The target is an HNH endonuclease signature motif containing protein from Escherichia coli.

Target sequence: MLTQEELKRVLRYNHETGIFIWIKSVAKRIAVGDVAGNLDPAGYIRIRYKGCLYRAHTLAWLYHYGEFPCMDVDHIDCNKTNNPIANLRLATKHENAT

Starting binder sequence: QITEEEIEEKADGLVNYVTKLLGKLRKIKDKRKARRLKRKLRKIFRRFFKEADRLEESGDATLENAEALYDKYGDLLEELVMSQ

Co-folded model of the target and the binder:
């Protein structure tokens, strides 16, 4: 399972901008300093690492708090690509039940 | 074998060197010269992170010292990337 320690050895996350930068060349087409992530069909930023696809907001949570989120992570401003940690919150199934 | 003080001293020297190059980059108006300096800086960063990895894997740097190196180099790399 990917850990915060391993994540910090391959990516640099800025909690104010929400941007991930590669600090290791983990694949042929990745250079140190490249901005990580691509838009997925659902409108989220997606980052591939070691054959797994991660949502950037999930990795932001791991990077900042040290653990994967225990429930869905929601964007406070409803912008799926805006990943500063201050824009992320844990969301319950019933939060918008109305 | 390298000591924690020697690792820190080398890191500070490299930080100072890169900081000077970033300052030079901010003053360059010639797009071709700026592009060449940016490419040089990216290569320097690749070597920094590879060296930090090596020190951690060999046991020459503790986990805490290695994290400090990644933080210092990461801060400078972010400065380069965001200066676009």

All structures and binding effects described here are computed predictions, not measurements.

## Mutant 1: Arg42

Does a binder with glutamate in place of Arg42 bind better or worse than the starting design, our first reference?

Result: Far worse; predicted binding drops sharply. From helix 2, Arg42 hydrogen-bonds to the backbone of the target's Val32 and Gly33. Glutamate cannot donate such bonds, which may be why the mutant has no reliable placement.

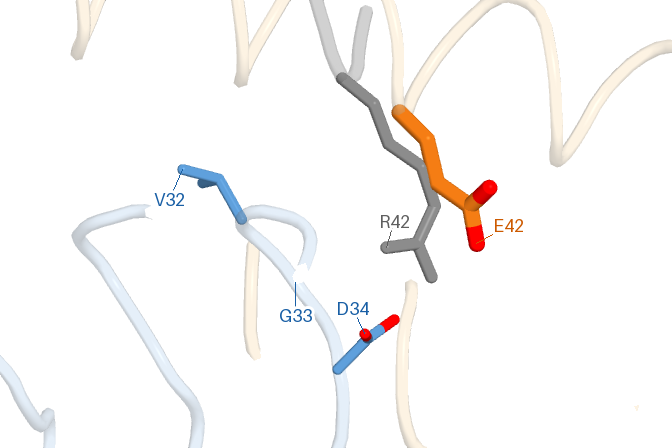
Glutamate in place of Arg42 near target Val32, Gly33 and Asp34, with the old side chain gray, the new orange and the target's residues blue. Dashes in these pictures mark polar contacts in a single prediction; the text goes by what most predictions agree on, which may be fewer bonds.

## Mutant 2: Asp53

Does phenylalanine in place of Asp53 gain affinity?

Result: No, it reduces predicted affinity. Asp53, on helix 2, forms a salt bridge with target Lys24. An uncharged ring cannot keep that pairing, a plausible cost in this reference, though the mutant's own contacts are uncertain.

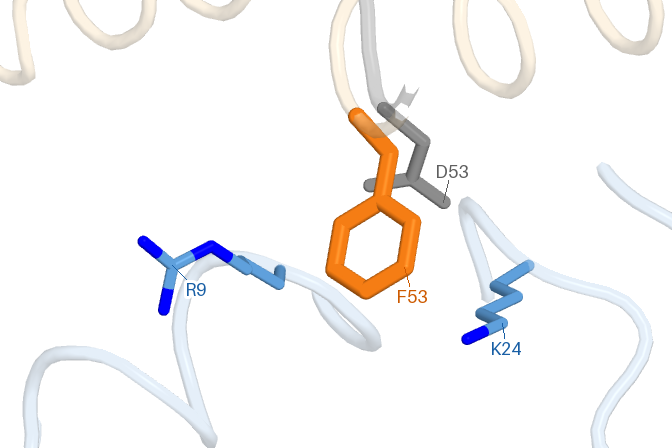
Phenylalanine in place of Asp53, with target Arg9 and Lys24.

## Mutant 3: Phe49

A colleague expects methionine in place of Phe49 to weaken binding. Do the predictions agree?

Result: Yes, modelled binding is far weaker. Phe49 rests its ring on the target's Ile23 and Val32. The mutant finds no convincing fit, suggesting that flexible methionine covers this hydrophobic patch less well.

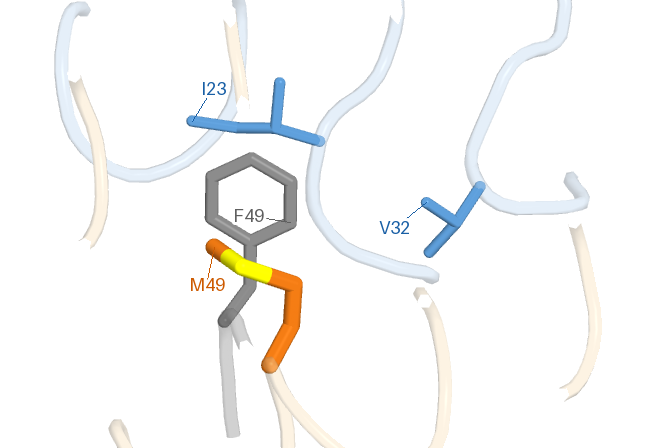
Methionine in place of Phe49, with target Ile23 and Val32.

## Mutant 4: Lys50 and Glu67

Do glutamate in place of Lys50 and aspartate in place of Glu67 reduce affinity?

Result: No, they raise predicted affinity, and this mutant becomes the reference. On helix 3, Glu67 only grazes target Arg9, whereas the shorter aspartate forms a salt bridge with it. Position 50 has no lasting target contact either way. The bridge may help, but neither substitution is tested alone.

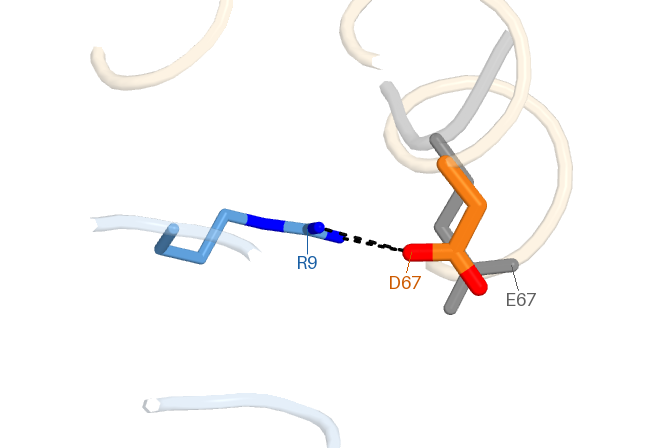
Aspartate in place of Glu67, with target Arg9.

## Mutant 5: Phe45 and Leu77

Are alanine in place of Phe45 and methionine in place of Leu77 bad news for binding?

Result: Yes, predicted binding suffers badly. Phe45 brushes target Val32, while Leu77, on helix 3, nestles against target Ile21, Val32 and Gly33. The mutant cannot be placed reliably; either losing the ring or reshaping position 77 could loosen the packing.

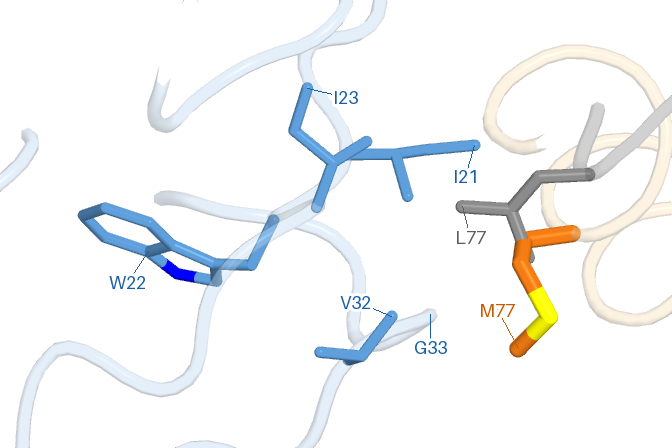
Methionine in place of Leu77, with target Ile21, Val32 and Gly33.

## Mutant 6: Asp75 and Leu77

Is binding better or worse with tyrosine in place of Asp75 and lysine in place of Leu77?

Result: Much worse, by prediction. Tyrosine cannot keep Asp75's salt bridge to target Arg12, and lysine brings charge to the nonpolar patch around target Ile21 and Val32. Either could explain why no clear binding arrangement emerges.

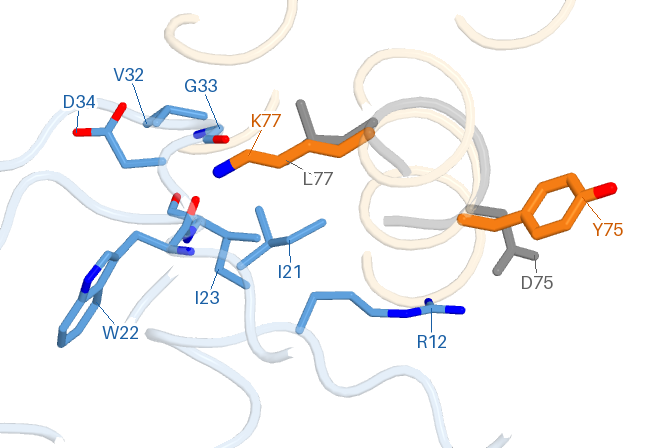
Tyrosine in place of Asp75 and lysine in place of Leu77, overlaid on the reference pose, with target Arg12, Ile21 and Val32.

## Mutant 7: Ala66 and Met82

Do leucine in place of Ala66 and glutamate in place of Met82 improve affinity?

Result: No, computed affinity falls steeply. Ala66 just reaches target Arg9, and Met82 lies against target Ile19. With the mutant's position unresolved, crowding at 66 and charge beside the isoleucine are both possible causes.

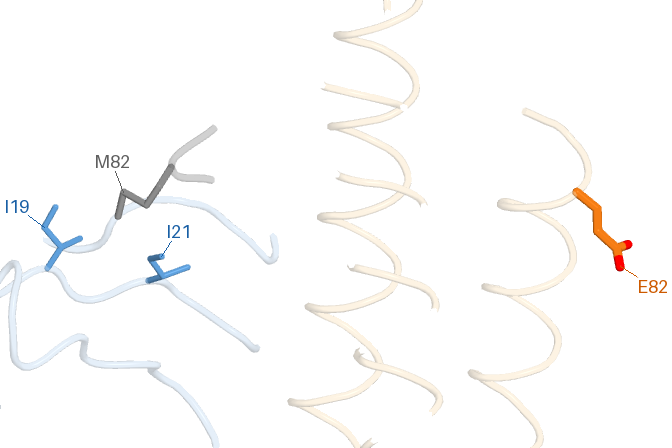
Glutamate in place of Met82, overlaid on the reference pose, with target Ile19 and Ile21.

## Mutant 8: Glu56

Would you agree with a colleague that aspartate in place of Glu56 binds more poorly?

Result: Yes, predicted binding is weaker. Both acids pair with target Arg9 and sit near the like-charged target Glu5. Elsewhere, the binder's Glu78 trades packing against target Arg12 for Ile21. These contacts do not clearly explain the loss.

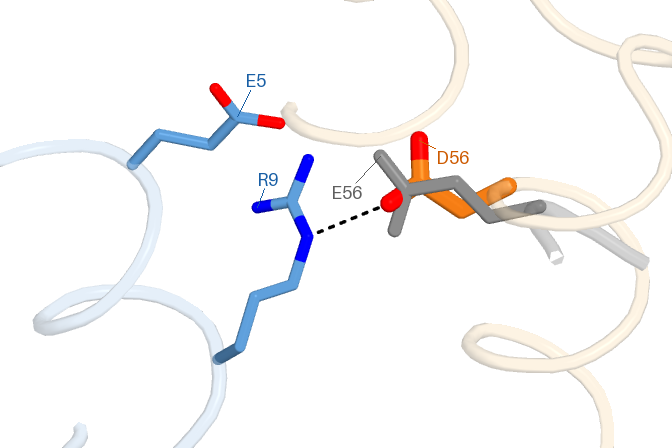
Aspartate in place of Glu56, with target Glu5 and Arg9.

## Mutant 9: Arg42 and Asp53

Do lysine in place of Arg42 and asparagine in place of Asp53 lower affinity?

Result: Yes, they greatly lower predicted affinity. In the reference, Arg42 bonds to the target backbone and pairs with target Asp34, while Asp53 pairs with target Lys24. The mutant's geometry is uncertain. Lysine lacks arginine's broad array of hydrogen-bond donors and asparagine lacks charge, so both may contribute.

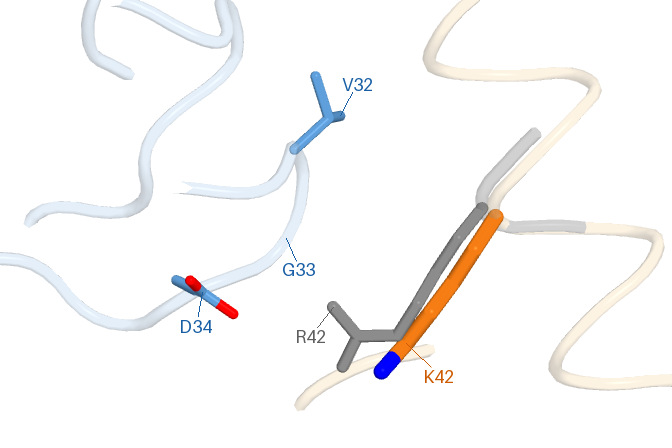
Lysine in place of Arg42, with target Val32, Gly33 and Asp34.

## Mutant 10: Glu57

Is lysine in place of Glu57 bad news?

Result: No, good news: predicted binding rises, making this the reference. Glu57, on helix 2, has no persistent target contact, and the new lysine sits near target Lys24. Like charges normally repel, so this contact does not explain the gain.

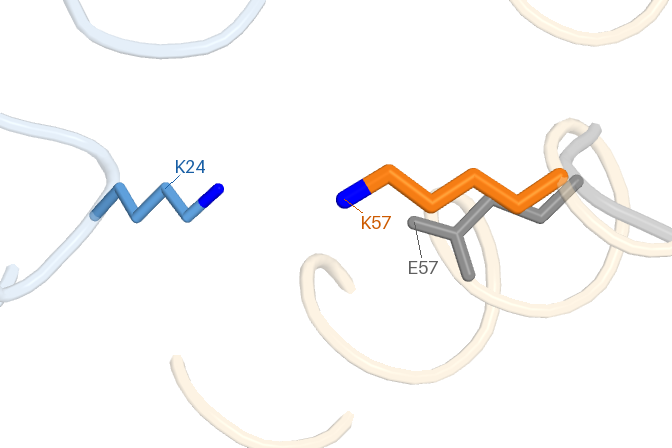
Lysine in place of Glu57, with target Lys24.

## Mutant 11: Arg46 and Asp53

Would a mutant with glutamate in place of Arg46 and phenylalanine in place of Asp53 bind better or worse?

Result: Neither; predicted binding is about the same, and the reference stays. Either residue at 46 leans on target Val32, and the binder's Lys57 is no longer close to target Lys24. Asp53 has already lost its salt bridge in this reference, perhaps making phenylalanine, which also lacks a regular contact, easier to accept than in mutant 2.

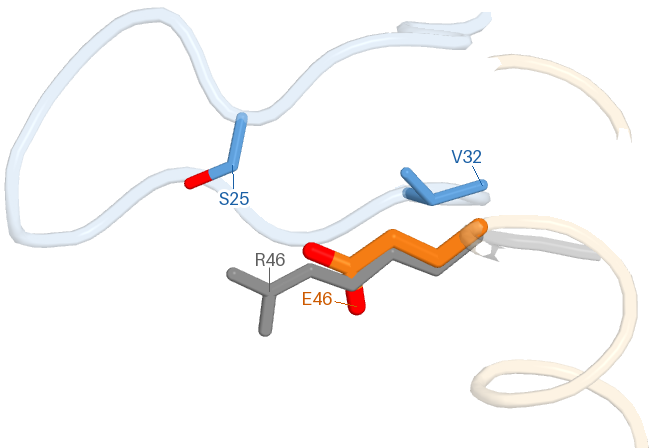
Glutamate in place of Arg46, with target Ser25 and Val32.

## Mutant 12: Leu63 and Leu77

Is affinity gained with methionine in place of Leu63 and tyrosine in place of Leu77?

Result: No, a large loss is predicted. Leu63 touches target Glu5, and Leu77 fits against target Ile21 and Gly33. Tyrosine may be too bulky there, but no trustworthy complex emerges, and methionine could share the blame.

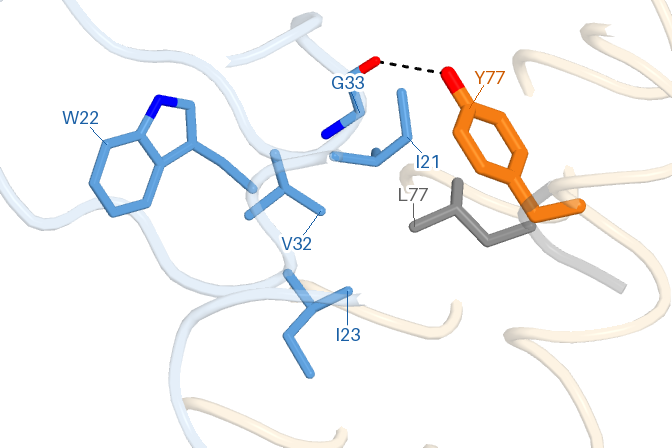
Tyrosine in place of Leu77, with target Ile21, Val32 and Gly33.

## Mutant 13: Leu77 and Glu78

A colleague suspects that phenylalanine in place of Leu77 and tyrosine in place of Glu78 weaken binding. Do they?

Result: Yes, modelled binding is far poorer. Glu78 forms a salt bridge with target Arg12 and a hydrogen bond with target Asn14. Losing its charge, or crowding the interface with neighbouring rings, could be what leaves the mutant without a settled orientation.

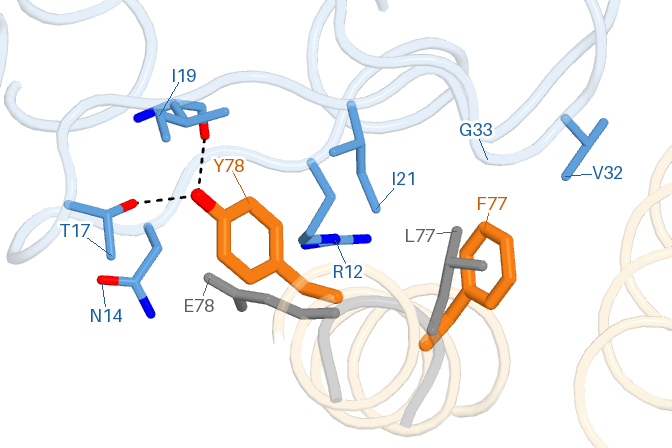
Phenylalanine in place of Leu77 and tyrosine in place of Glu78, with target Arg12, Asn14 and Ile21.

## Mutant 14: Glu56

Does alanine in place of Glu56 reduce affinity?

Result: Yes, predicted affinity falls. The salt bridge to target Arg9 dwindles to a glancing contact, and the binder's Leu63 stops resting on target Glu5. Since aspartate also fares worse, both glutamate's charge and its reach seem to matter.

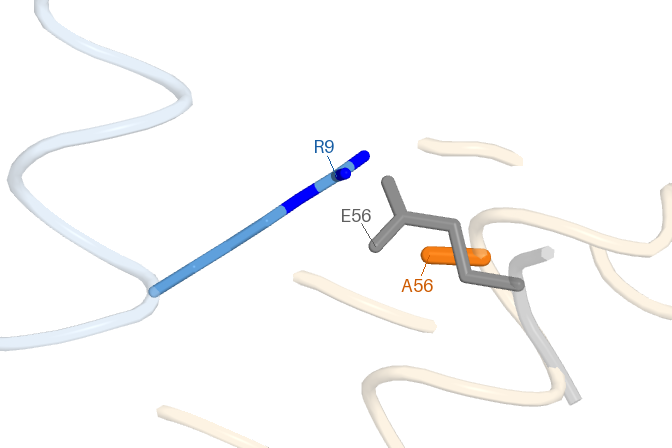
Alanine in place of Glu56, with target Arg9.

## Mutant 15: Leu63 and Leu77

Do valine in place of Leu63 and phenylalanine in place of Leu77 spell trouble?

Result: Yes, computed binding suffers heavily. The mutant's contacts cannot be assigned with confidence. Shorter valine might miss target Glu5, or the rigid ring might fit poorly against target Ile21 and Gly33.

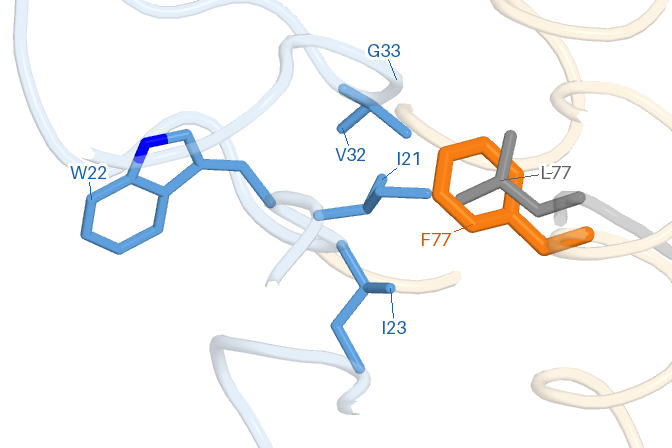
Phenylalanine in place of Leu77, with target Ile21, Val32 and Gly33.

## Mutant 16: Arg46 and Val81

Should you expect better or worse binding with phenylalanine in place of Arg46 and leucine in place of Val81?

Result: Far worse binding is predicted. Arg46 lies along target Val32, and Val81 sits against target Ile21 and Gly33. A stiff ring or the larger leucine might hold the surfaces apart, though there is no dependable structure to check.

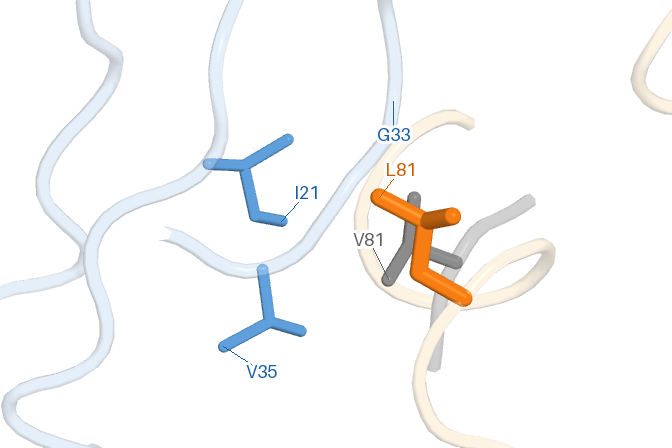
Leucine in place of Val81, with target Ile21, Gly33 and Val35.

## Mutant 17: Phe45 and Arg46

Do leucine in place of Phe45 and glutamate in place of Arg46 increase affinity?

Result: Yes, predicted affinity improves, and both are kept. Position 45 gives up its faint contact with target Val32, while Glu46 packs against that valine as arginine does in the reference. The binder's Leu77 now also reaches target Ile23 and Val32, suggesting that the pair lets the helices settle more snugly.

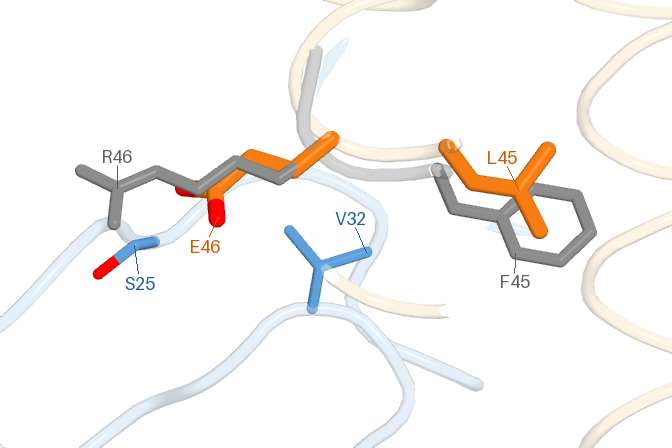
Leucine in place of Phe45 and glutamate in place of Arg46, with target Ser25 and Val32.

## What this target wants

Mutant 17 is the best design overall and is predicted to bind far better than the start. It carries Leu45, Glu46, Glu50, Lys57 and Asp67.

Final binder sequence: QITEEEIEEKADGLVNYVTKLLGKLRKIKDKRKARRLKRKLRKILERFFEEADRLEKSGDATLENADALYDKYGDLLEELVMSQ

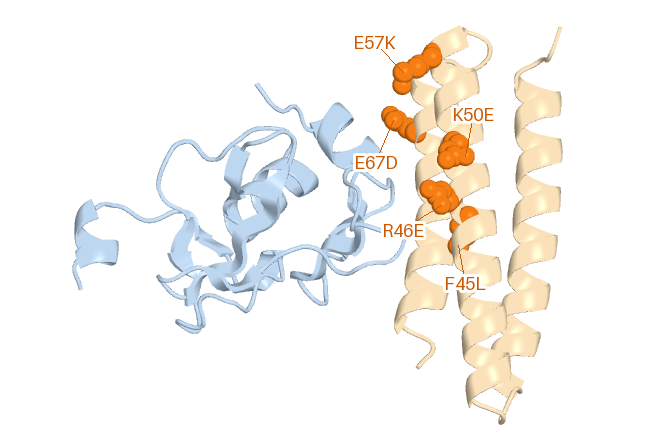
The final complex, with the target pale blue, the binder pale orange and side chains that differ from the start as orange spheres.

The predictions favor a closely fitted hydrophobic centre, with the binder's Phe49, Tyr70, Leu77 and Val81 covering the target's Ile21, Ile23, Val32 and Gly33. Around it, they favor complementary charges: Glu56 and Asp67 for target Arg9, Asp75 and Glu78 for target Arg12, and Arg42 beside target Gly33 and Asp34. Leu63 adds packing against target Glu5, while position 46 accepts a long side chain of either charge.

They disfavor reversing the charge at 42, exchanging the ring at 49 for methionine, and shortening Glu56. Leucine is also the safest choice at 77: every mutant with a flexible, charged or aromatic replacement is predicted to bind far worse, although each carries a second substitution.